Fitting a nanobody to a DnaA N-terminal domain-containing protein

Let's begin with a phenylalanine. It sits in a loop of our target, a DnaA N-terminal domain-containing protein from Bacillota, and our starting nanobody surrounds it with framework and CDR side chains.

Here is the target: MDYNEKQNAGNASTFGMKTEEYVAENSDAILERVKEYCRERMTEAVYDFYIKDLKVTGVTRYMTITLVVRSKFTLAVVSDRYGKMLEEAFEAVLGTAVHLQFETALEAESKNERS

And here is the starting binder: QVQLQESGGGLVQAGGSLKLSCTASGLGSGTLILGWFRQIARKKREFVASITYRGTLTNYLDSVKGRFIISRDDAKNTLYLQMNSLKPEDTAVYYCAAYVLLPRRGRFRFEDYWGQGTQVTVSS

Structure prediction before any mutation:
């Protein structure tokens, strides 16, 4: 049955859901696949320090995905050195390009308090 | 081996109700969305309702919104479709479906799994 082939070509809805919606609802599972992709392509030390503890805190329009990093120091390294590789990893998992934003836990907590 | 098995179809008079069930086996951690589709005779299969596997976000075809309710029972690995205020135009074969992200040769691929279908017939 080829029904969903039309909906999966490009940015079409899947099961009546936008990609951002089901990615947001399943962000832990998707991020685990992204982490698996990254782990195979870097040292364990790099993975453990920069990638292992990443969390998704938001998915918005145009596949903009916000990741929380462990610290302000780590944020600069992750965004500058690993940002493009992480976008490639998300694309490899999701089959579509994404835009990544990075924030610290303090920044994420500030947004939750104002919400 | 993902397997989906529908039940609960049958004949019902217009205005009546029917509850479909779909028992799932082999669903893994990559399962993202569960849903119901239907195929009206001589037409393409159409989306009816969906629910995220790990959450509670639902979506409905506009023509069934307010009449049909999708739900799931995680303990029984069962997906439901409660169909109320049935109309003759709801007559179709109803399919349970799953949208799954699977590892494929160093990459990942989205795959659809389908049940065999259950006939729902709504008489005037």
């Amino acid at each position: 049955m080829d029904y969903n082939e039309k909906q999966n070509a490009g940015n079409a809805s899947t099961f009546g859901m936008k990609t951002e919606e089901y990615v947001a609802e399943n962000s832990d599972a998707i991020l685990e696949r992204v982490k698996e992709y990254c782990r195979e392509r870097m040292t364990e030390a790099v993975y453990d320090f920069y990638i292992k503890d990443l969390k998704v805190t938001g998915v918005t329009r145009y596949m903009t995905i916000t990741l929380v990093v462990r610290s302000k120091f780590t944020l600069a390294v992750v965004s500058d050195r690993y940002g493009k590789m992480l976008e490639e990893a998300f694309e490899a998992v999701l089959g579509t390009a994404v835009h990544l934003q990075f924030e610290t836990a303090l920044e994420a907590e500030s947004k939750n308090e104002r919400s | 081996q993902v397997q989906l098995q529908e039940s609960g179809g049958g004949l019902v008079q217009a205005g009546g109700s029917l509850k479909l069930s779909c028992t799932a086996s082999g669903l893994g951690s990559g399962t993202l969305i569960l849903g119901w589709f239907r195929q009206i005779a001589r037409k393409k299969r159409e989306f009816v309702a969906s629910i995220t596997y790990r959450g509670t976000l639902t979506n409905y075809l506009d023509s069934v919104k307010g009449r049909f309710i999708i739900s799931r029972d995680d303990a029984k690995n069962t997906l439901y479709l409660q169909m109320n205020s049935l109309k003759p135009e709801d007559t179709a074969v109803y399919y349970c479906a799953a949208y799954v992200l699977l590892p494929r040769r160093g990459r990942f691929r989205f795959e659809d799994y389908w049940g065999q279908g259950t006939q729902v017939t709504v008489s005037s």

Numbering runs sequentially along each chain. Every structure here is modelled, so each effect on binding is a prediction, not a measurement.

That phenylalanine is the target's F15, and binder residues I33, F37, F47, S50, A97 and Y99 gather around it. Beyond it, CDR1 and CDR2 meet the target's helical residues Y22, E25 and N26, while CDR3 reaches its R33, V93 and L94. Each mutant is built on, and compared with, the best design so far.

L34R/T52S/L57A on the binder: predicted binding is far down against the starting design. In CDR2, T52 and L57 ordinarily lie against target M17 and E25, with T52 hydrogen-bonding to E25, while L34 in CDR1 grazes target F15. The mutant cannot be placed reliably. Smaller side chains may cost packing, and arginine may be hard to bury, but we can't separate these effects.

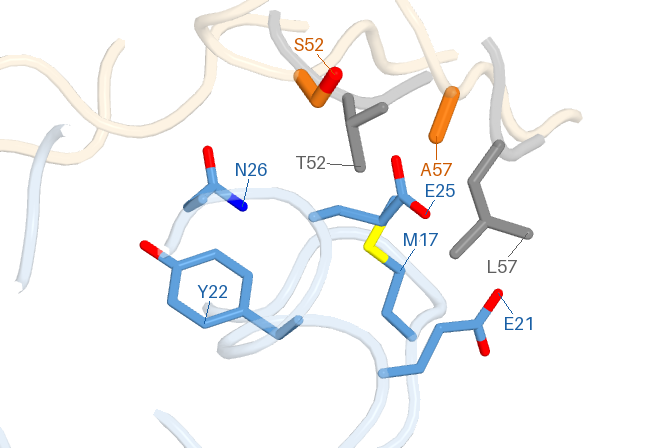
Binder substitutions T52S/L57A, with old side chains gray and new ones orange, beside target M17, E21 and E25 in blue. In every panel, a dashed line is a polar contact in that particular model; some don't hold up in repeat predictions, and the text doesn't count them.

Probably, F108Y leaves the binder holding the target much less tightly, going by the prediction. The CDR3 phenylalanine rests on target R33 and V93. Tyrosine adds only a hydroxyl, yet no dependable complex emerges, and the old contacts don't tell us why.

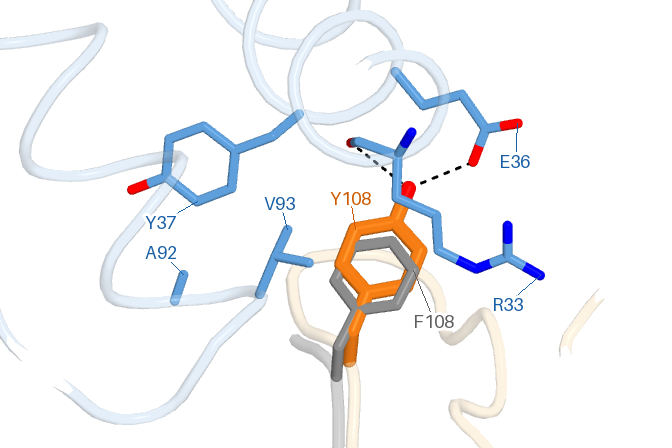
Binder F108Y beside target R33, E36 and V93.

For the L32M variant, the predicted strength of binding grows. This CDR1 residue keeps its packing and backbone hydrogen bond with target N26, and trades target Y22 for I30. Meanwhile binder T52 picks up target Y22, and binder R54 settles against target N26 with a backbone hydrogen bond. Methionine, longer and more flexible than leucine, may fit this helical surface better. We carry L32M forward.

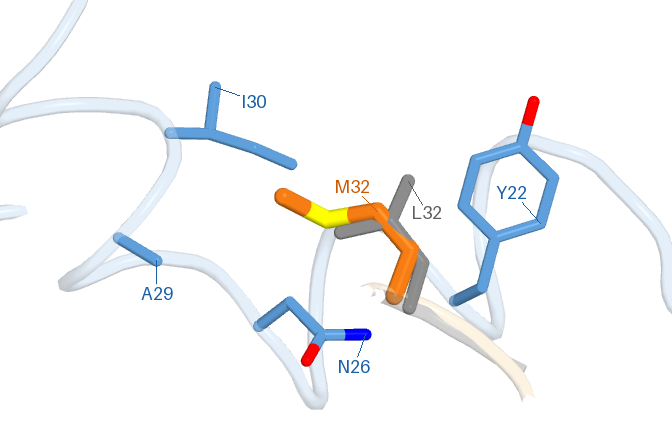
Binder L32M among target Y22, N26, A29 and I30.

R54Q on the binder: computed binding is sharply down against the best design so far. This replaces the CDR2 arginine that has just engaged target N26, and the binder's placement becomes uncertain. Glutamine could make the same backbone bond, so the cause is unclear.

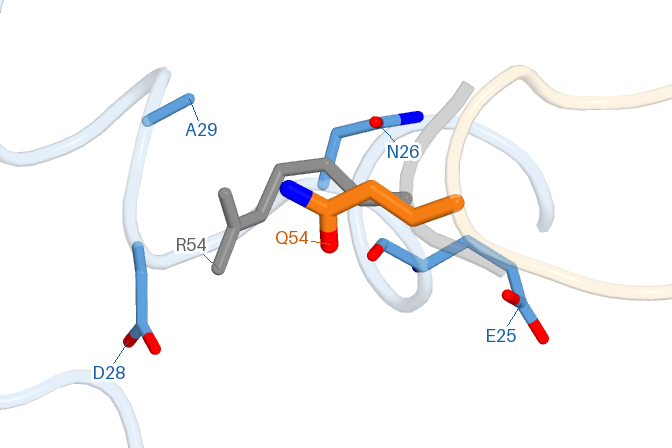
Binder R54Q near target E25, N26 and A29.

L101Q is expected to leave the binder attached far less tightly. In the best design so far, this CDR3 leucine leans on target V93. The mutant has no trustworthy arrangement, but a polar amide plausibly makes a poor partner for valine.

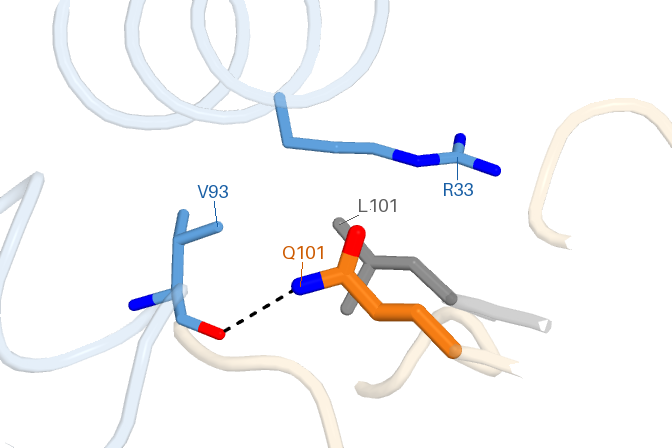
Binder L101Q with target R33 and V93.

For the A97Y variant, the modelled strength of binding shrinks greatly. Both alanine and tyrosine contact target F15 from the base of CDR3. Elsewhere, binder M32 gains packing and T56 bonds to target E25, but binder M32 and R54 lose their backbone bonds to target N26, and binder T52 leaves target Y22. The bulky ring may be nudging the whole interface out of register.

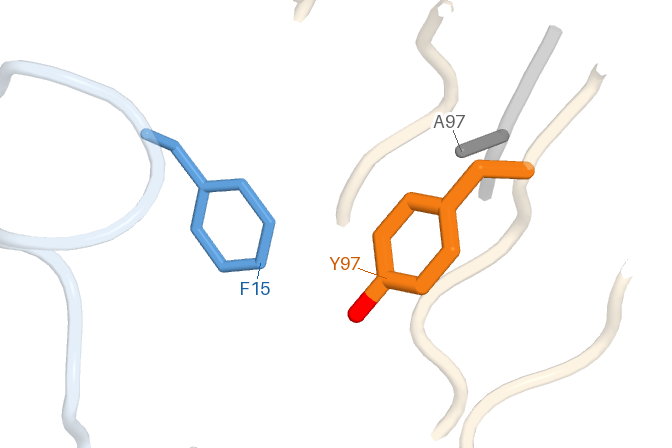
Binder A97Y beside target F15.

Y53N on the binder: predicted binding is far down. The CDR2 tyrosine only brushes target N26, and the asparagine version finds no convincing fit. So light a contact doesn't explain the loss; perhaps the ring supports its own loop.

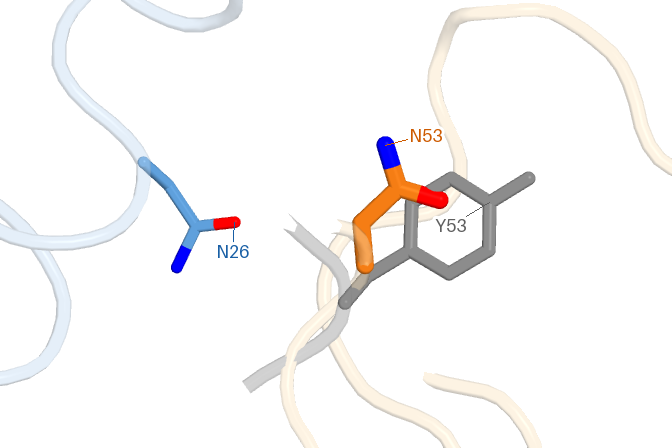
Binder Y53N near target N26.

Probably, S29Y/F108E/D112N leaves the modelled binder gripping less tightly. In CDR1, position 29 exchanges a hydrogen bond to target R33 for contact with target A29 and E32. In CDR3, E108 stays on target V93 and forms a salt bridge with R33, but gives up the ring's packing there and a backbone bond to target A92. Binder position 112 remains peripheral. Binder F37 and Y99 gain contacts, while T52 and R54 lose some. The new salt bridge evidently doesn't rescue this combination.

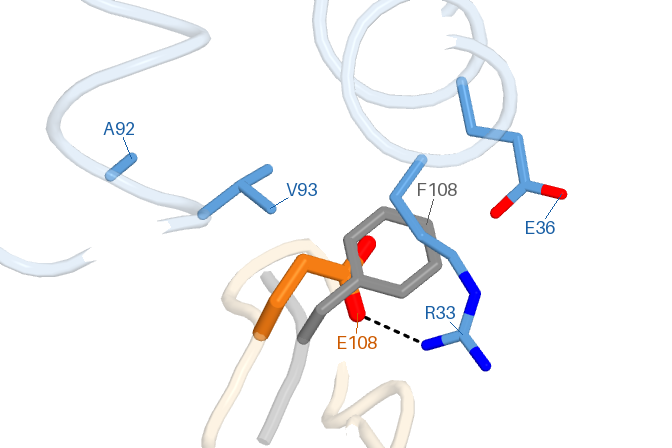
Binder F108E among target R33, E36, A92 and V93.

For the L34K variant, the computed strength of binding shrinks steeply. Leucine hardly reaches target F15, and with lysine we get no reliable complex. As with the earlier arginine, I suspect a charge is unwelcome where leucine may support the nanobody's own fold.

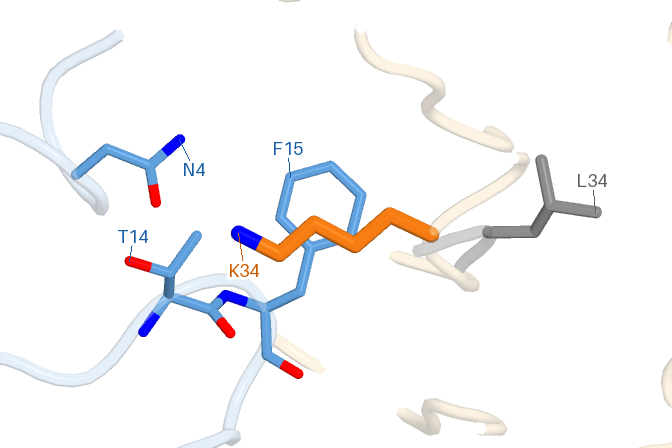
Binder L34K laid onto the earlier design's pose, with target N4, T14 and F15.

S29V/R54K/L57M on the binder: expected binding is far down against the best design so far. Beforehand, binder S29 bonds to target R33, R54 meets target N26, and L57 covers target M17, E21 and E25. Afterward, the arrangement is too uncertain to read. Valine lacks serine's hydroxyl, but any of these substitutions could be responsible.

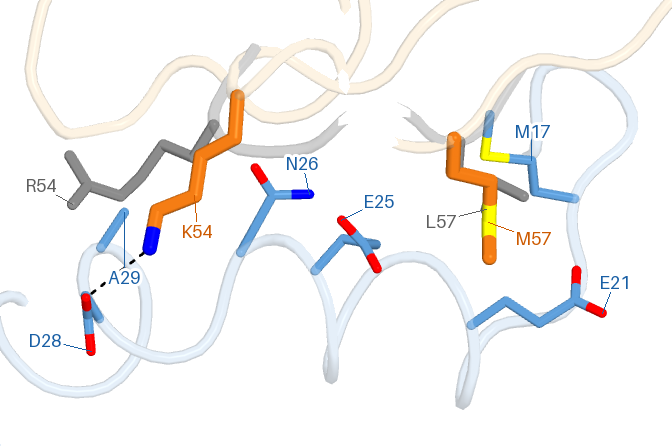
Binder R54K/L57M near target M17, E21, E25 and N26.

L34N/I51N/T52M is predicted to leave the binder holding on much less tightly. Binder L34 and I51 merely skim target F15 and M17, respectively, whereas T52 nestles among target M17, Y22 and E25. We can't place this mutant with confidence. Methionine lacks the hydroxyl suited to bonding with E25, and the asparagines may disturb the binder's interior.

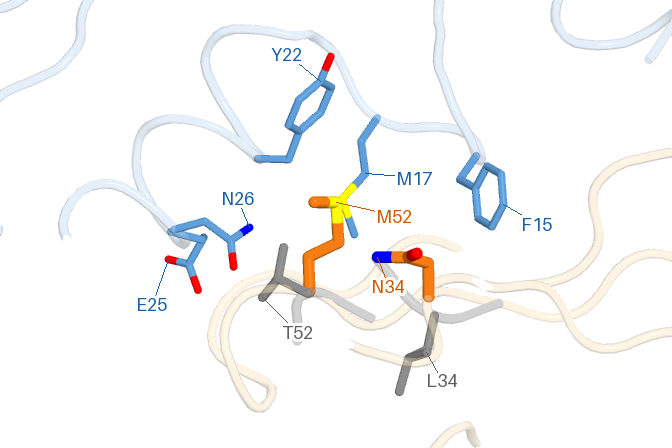
Binder L34N/T52M laid onto the earlier design's pose, with target F15, M17, Y22 and E25.

For the R54Q/P103R/F108Y variant, the predicted strength of binding grows. In CDR3, P103 has no lasting contact, but R103 forms salt bridges with target E36 and E40, despite the target's positive R41 nearby. Binder Y108 keeps a ring against target R33 and V93, and hydrogen-bonds to target E36 and the backbone of R33. There are costs: binder Q54 lets go of target N26 and just grazes E25, binder T56 and L57 lose backbone bonds to target E25, and binder R107 leaves target A92.

Remember that R54Q and F108Y each fare badly alone, the latter in the starting design. Perhaps R103 anchors the loop where tyrosine's hydroxyl finds partners, but no mutant tests P103R alone. We carry all three forward.

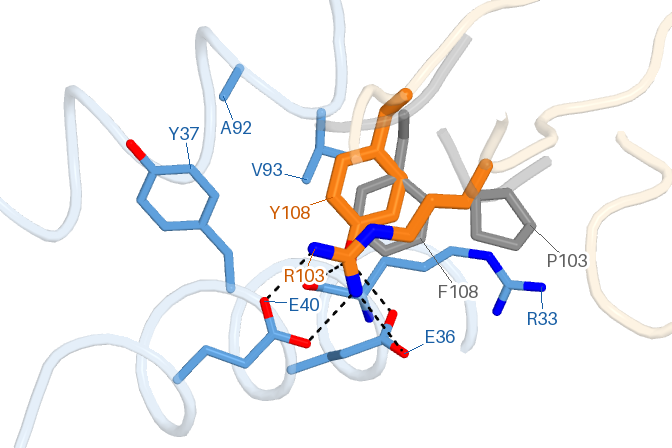
Binder P103R/F108Y with target R33, E36, E40 and V93.

I33W/S50I/R103Y on the binder: modelled binding is sharply down. Binder I33 fits among target T14, F15, M17 and Y22, S50 in CDR2 bonds to the backbone of target F15, and R103 pairs with the target's glutamates. No credible complex survives the change. Larger side chains may crowd F15, and tyrosine cannot form salt bridges, though we can't apportion the blame.

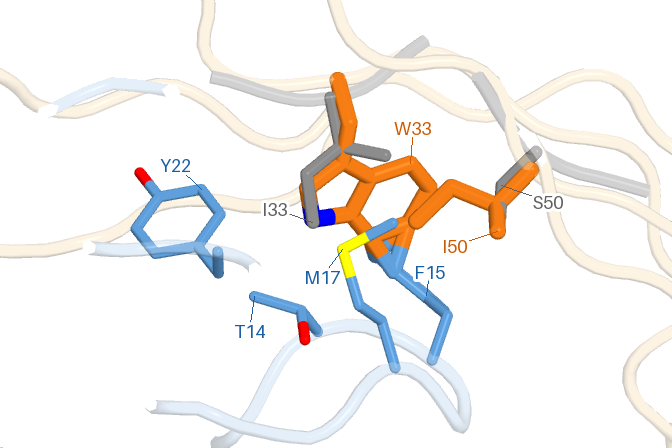
Binder I33W/S50I around target T14, F15, M17 and Y22.

Probably, R109Y leaves the binder holding the target more tightly, as computed. Neither side chain makes a persistent target contact from this CDR3 position, although binder T56 regains its backbone bond to target E25. The effect may be indirect, perhaps through loop shape. We keep R109Y.

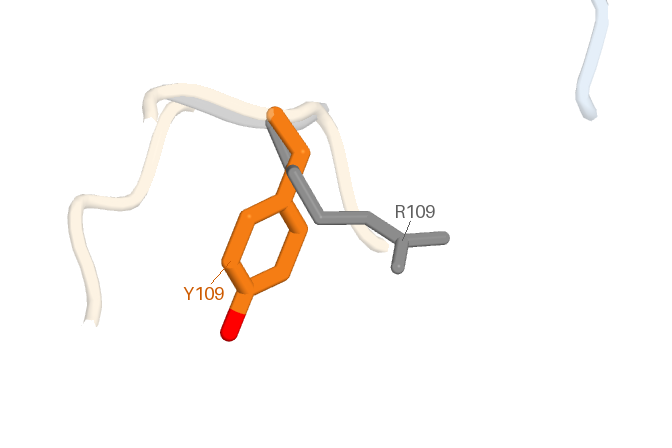
Binder R109Y, with no target residue close enough to draw.

For the D112E variant, the expected strength of binding persists at about the same level. This CDR3 aspartate lightly touches target E5, K6 and F15, and the longer glutamate rests more fully against F15. That brings no clear benefit, so D112 stays.

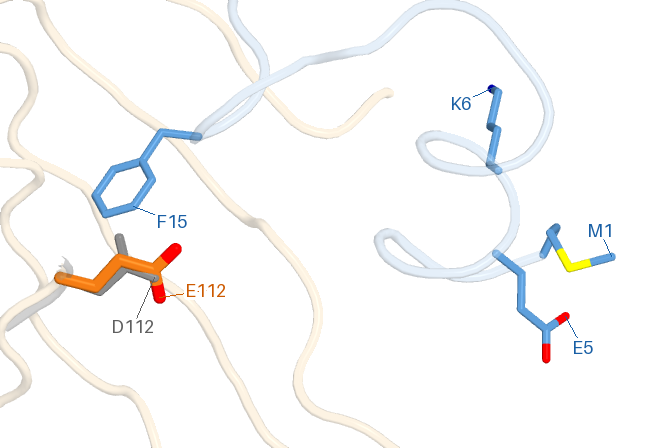
Binder D112E near target E5, K6 and F15.

Y99H on the binder: predicted binding is roughly flat against the best design so far. Histidine preserves this CDR3 position's contacts with target T14 and F15 but loses target Y22, while binder D112 gains packing against F15. A smaller ring seems adequate, but Y99 stays.

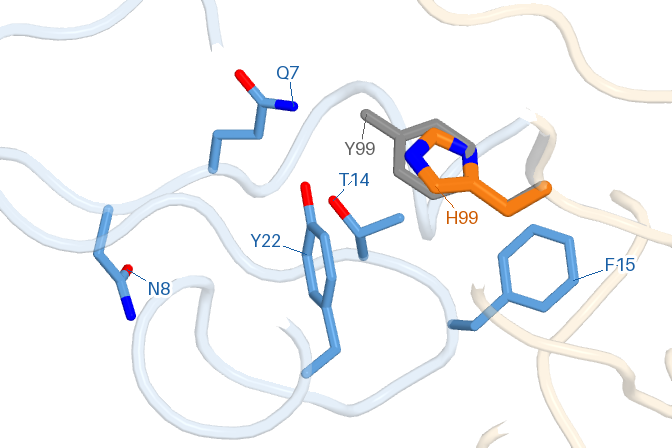
Binder Y99H beside target T14, F15 and Y22.

Y108D is predicted to leave the binder attached far less tightly. Tyrosine spreads across target R33, Y37, A92 and V93 and bonds to E36; aspartate offers only a salt bridge to R33. The binder shifts, and its S29, I33 and T52 lose, respectively, the bond to target R33, the contact with T14 and the bond to E25. As with the earlier glutamate, charge pairing seems a poor replacement for a ring. Y108 stays.

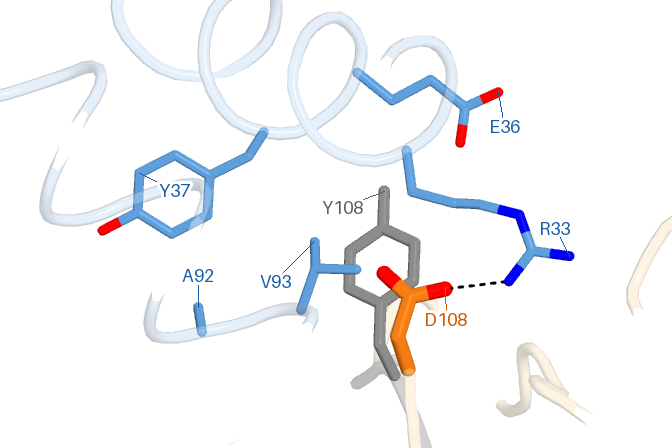
Binder Y108D among target R33, E36, Y37, A92 and V93.

That makes L32M/R54Q/P103R/F108Y/R109Y our best design overall, with a confidently modelled interface and predicted binding far better than at the start.

Here is its sequence: QVQLQESGGGLVQAGGSLKLSCTASGLGSGTMILGWFRQIARKKREFVASITYQGTLTNYLDSVKGRFIISRDDAKNTLYLQMNSLKPEDTAVYYCAAYVLLRRRGRYYFEDYWGQGTQVTVSS

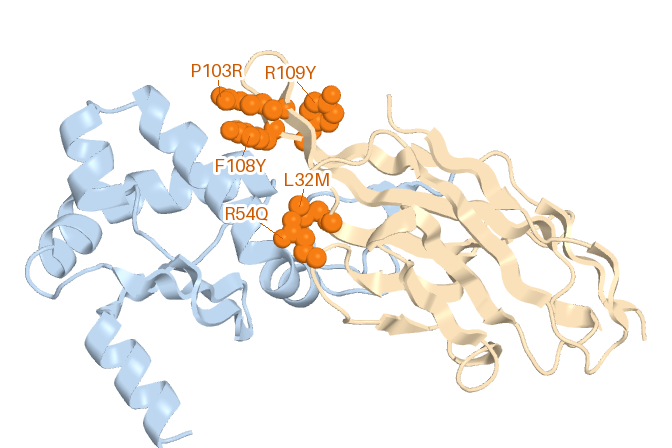
The whole final complex, with the target pale blue, the binder pale orange and side chains that differ from the start as orange spheres.

So what does this target want? Around its F15, the predictions favor a snug pocket built from binder I33, F37 and F47, with small residues at 50 and 97 and a ring, tyrosine or histidine, at 99. Along the target's M17 to I30, they favor a flexible methionine at binder position 32, and the best design retains the hydrogen-bonding T52 and nonpolar L57. Around target R33, E36, E40 and V93, they favor a nonpolar binder L101, and the positive R103 and aromatic Y108 in combination with Q54, with S29 still bonding to the target. Away from direct contact, they prefer tyrosine to arginine at binder position 109.

On the binder, the predictions argue against positive charge at 34, bulk at 97, an amide at 53 or 101, and an acid replacing the ring at 108. They also favor judging substitutions in company, since one that fares badly alone can belong to a better combination.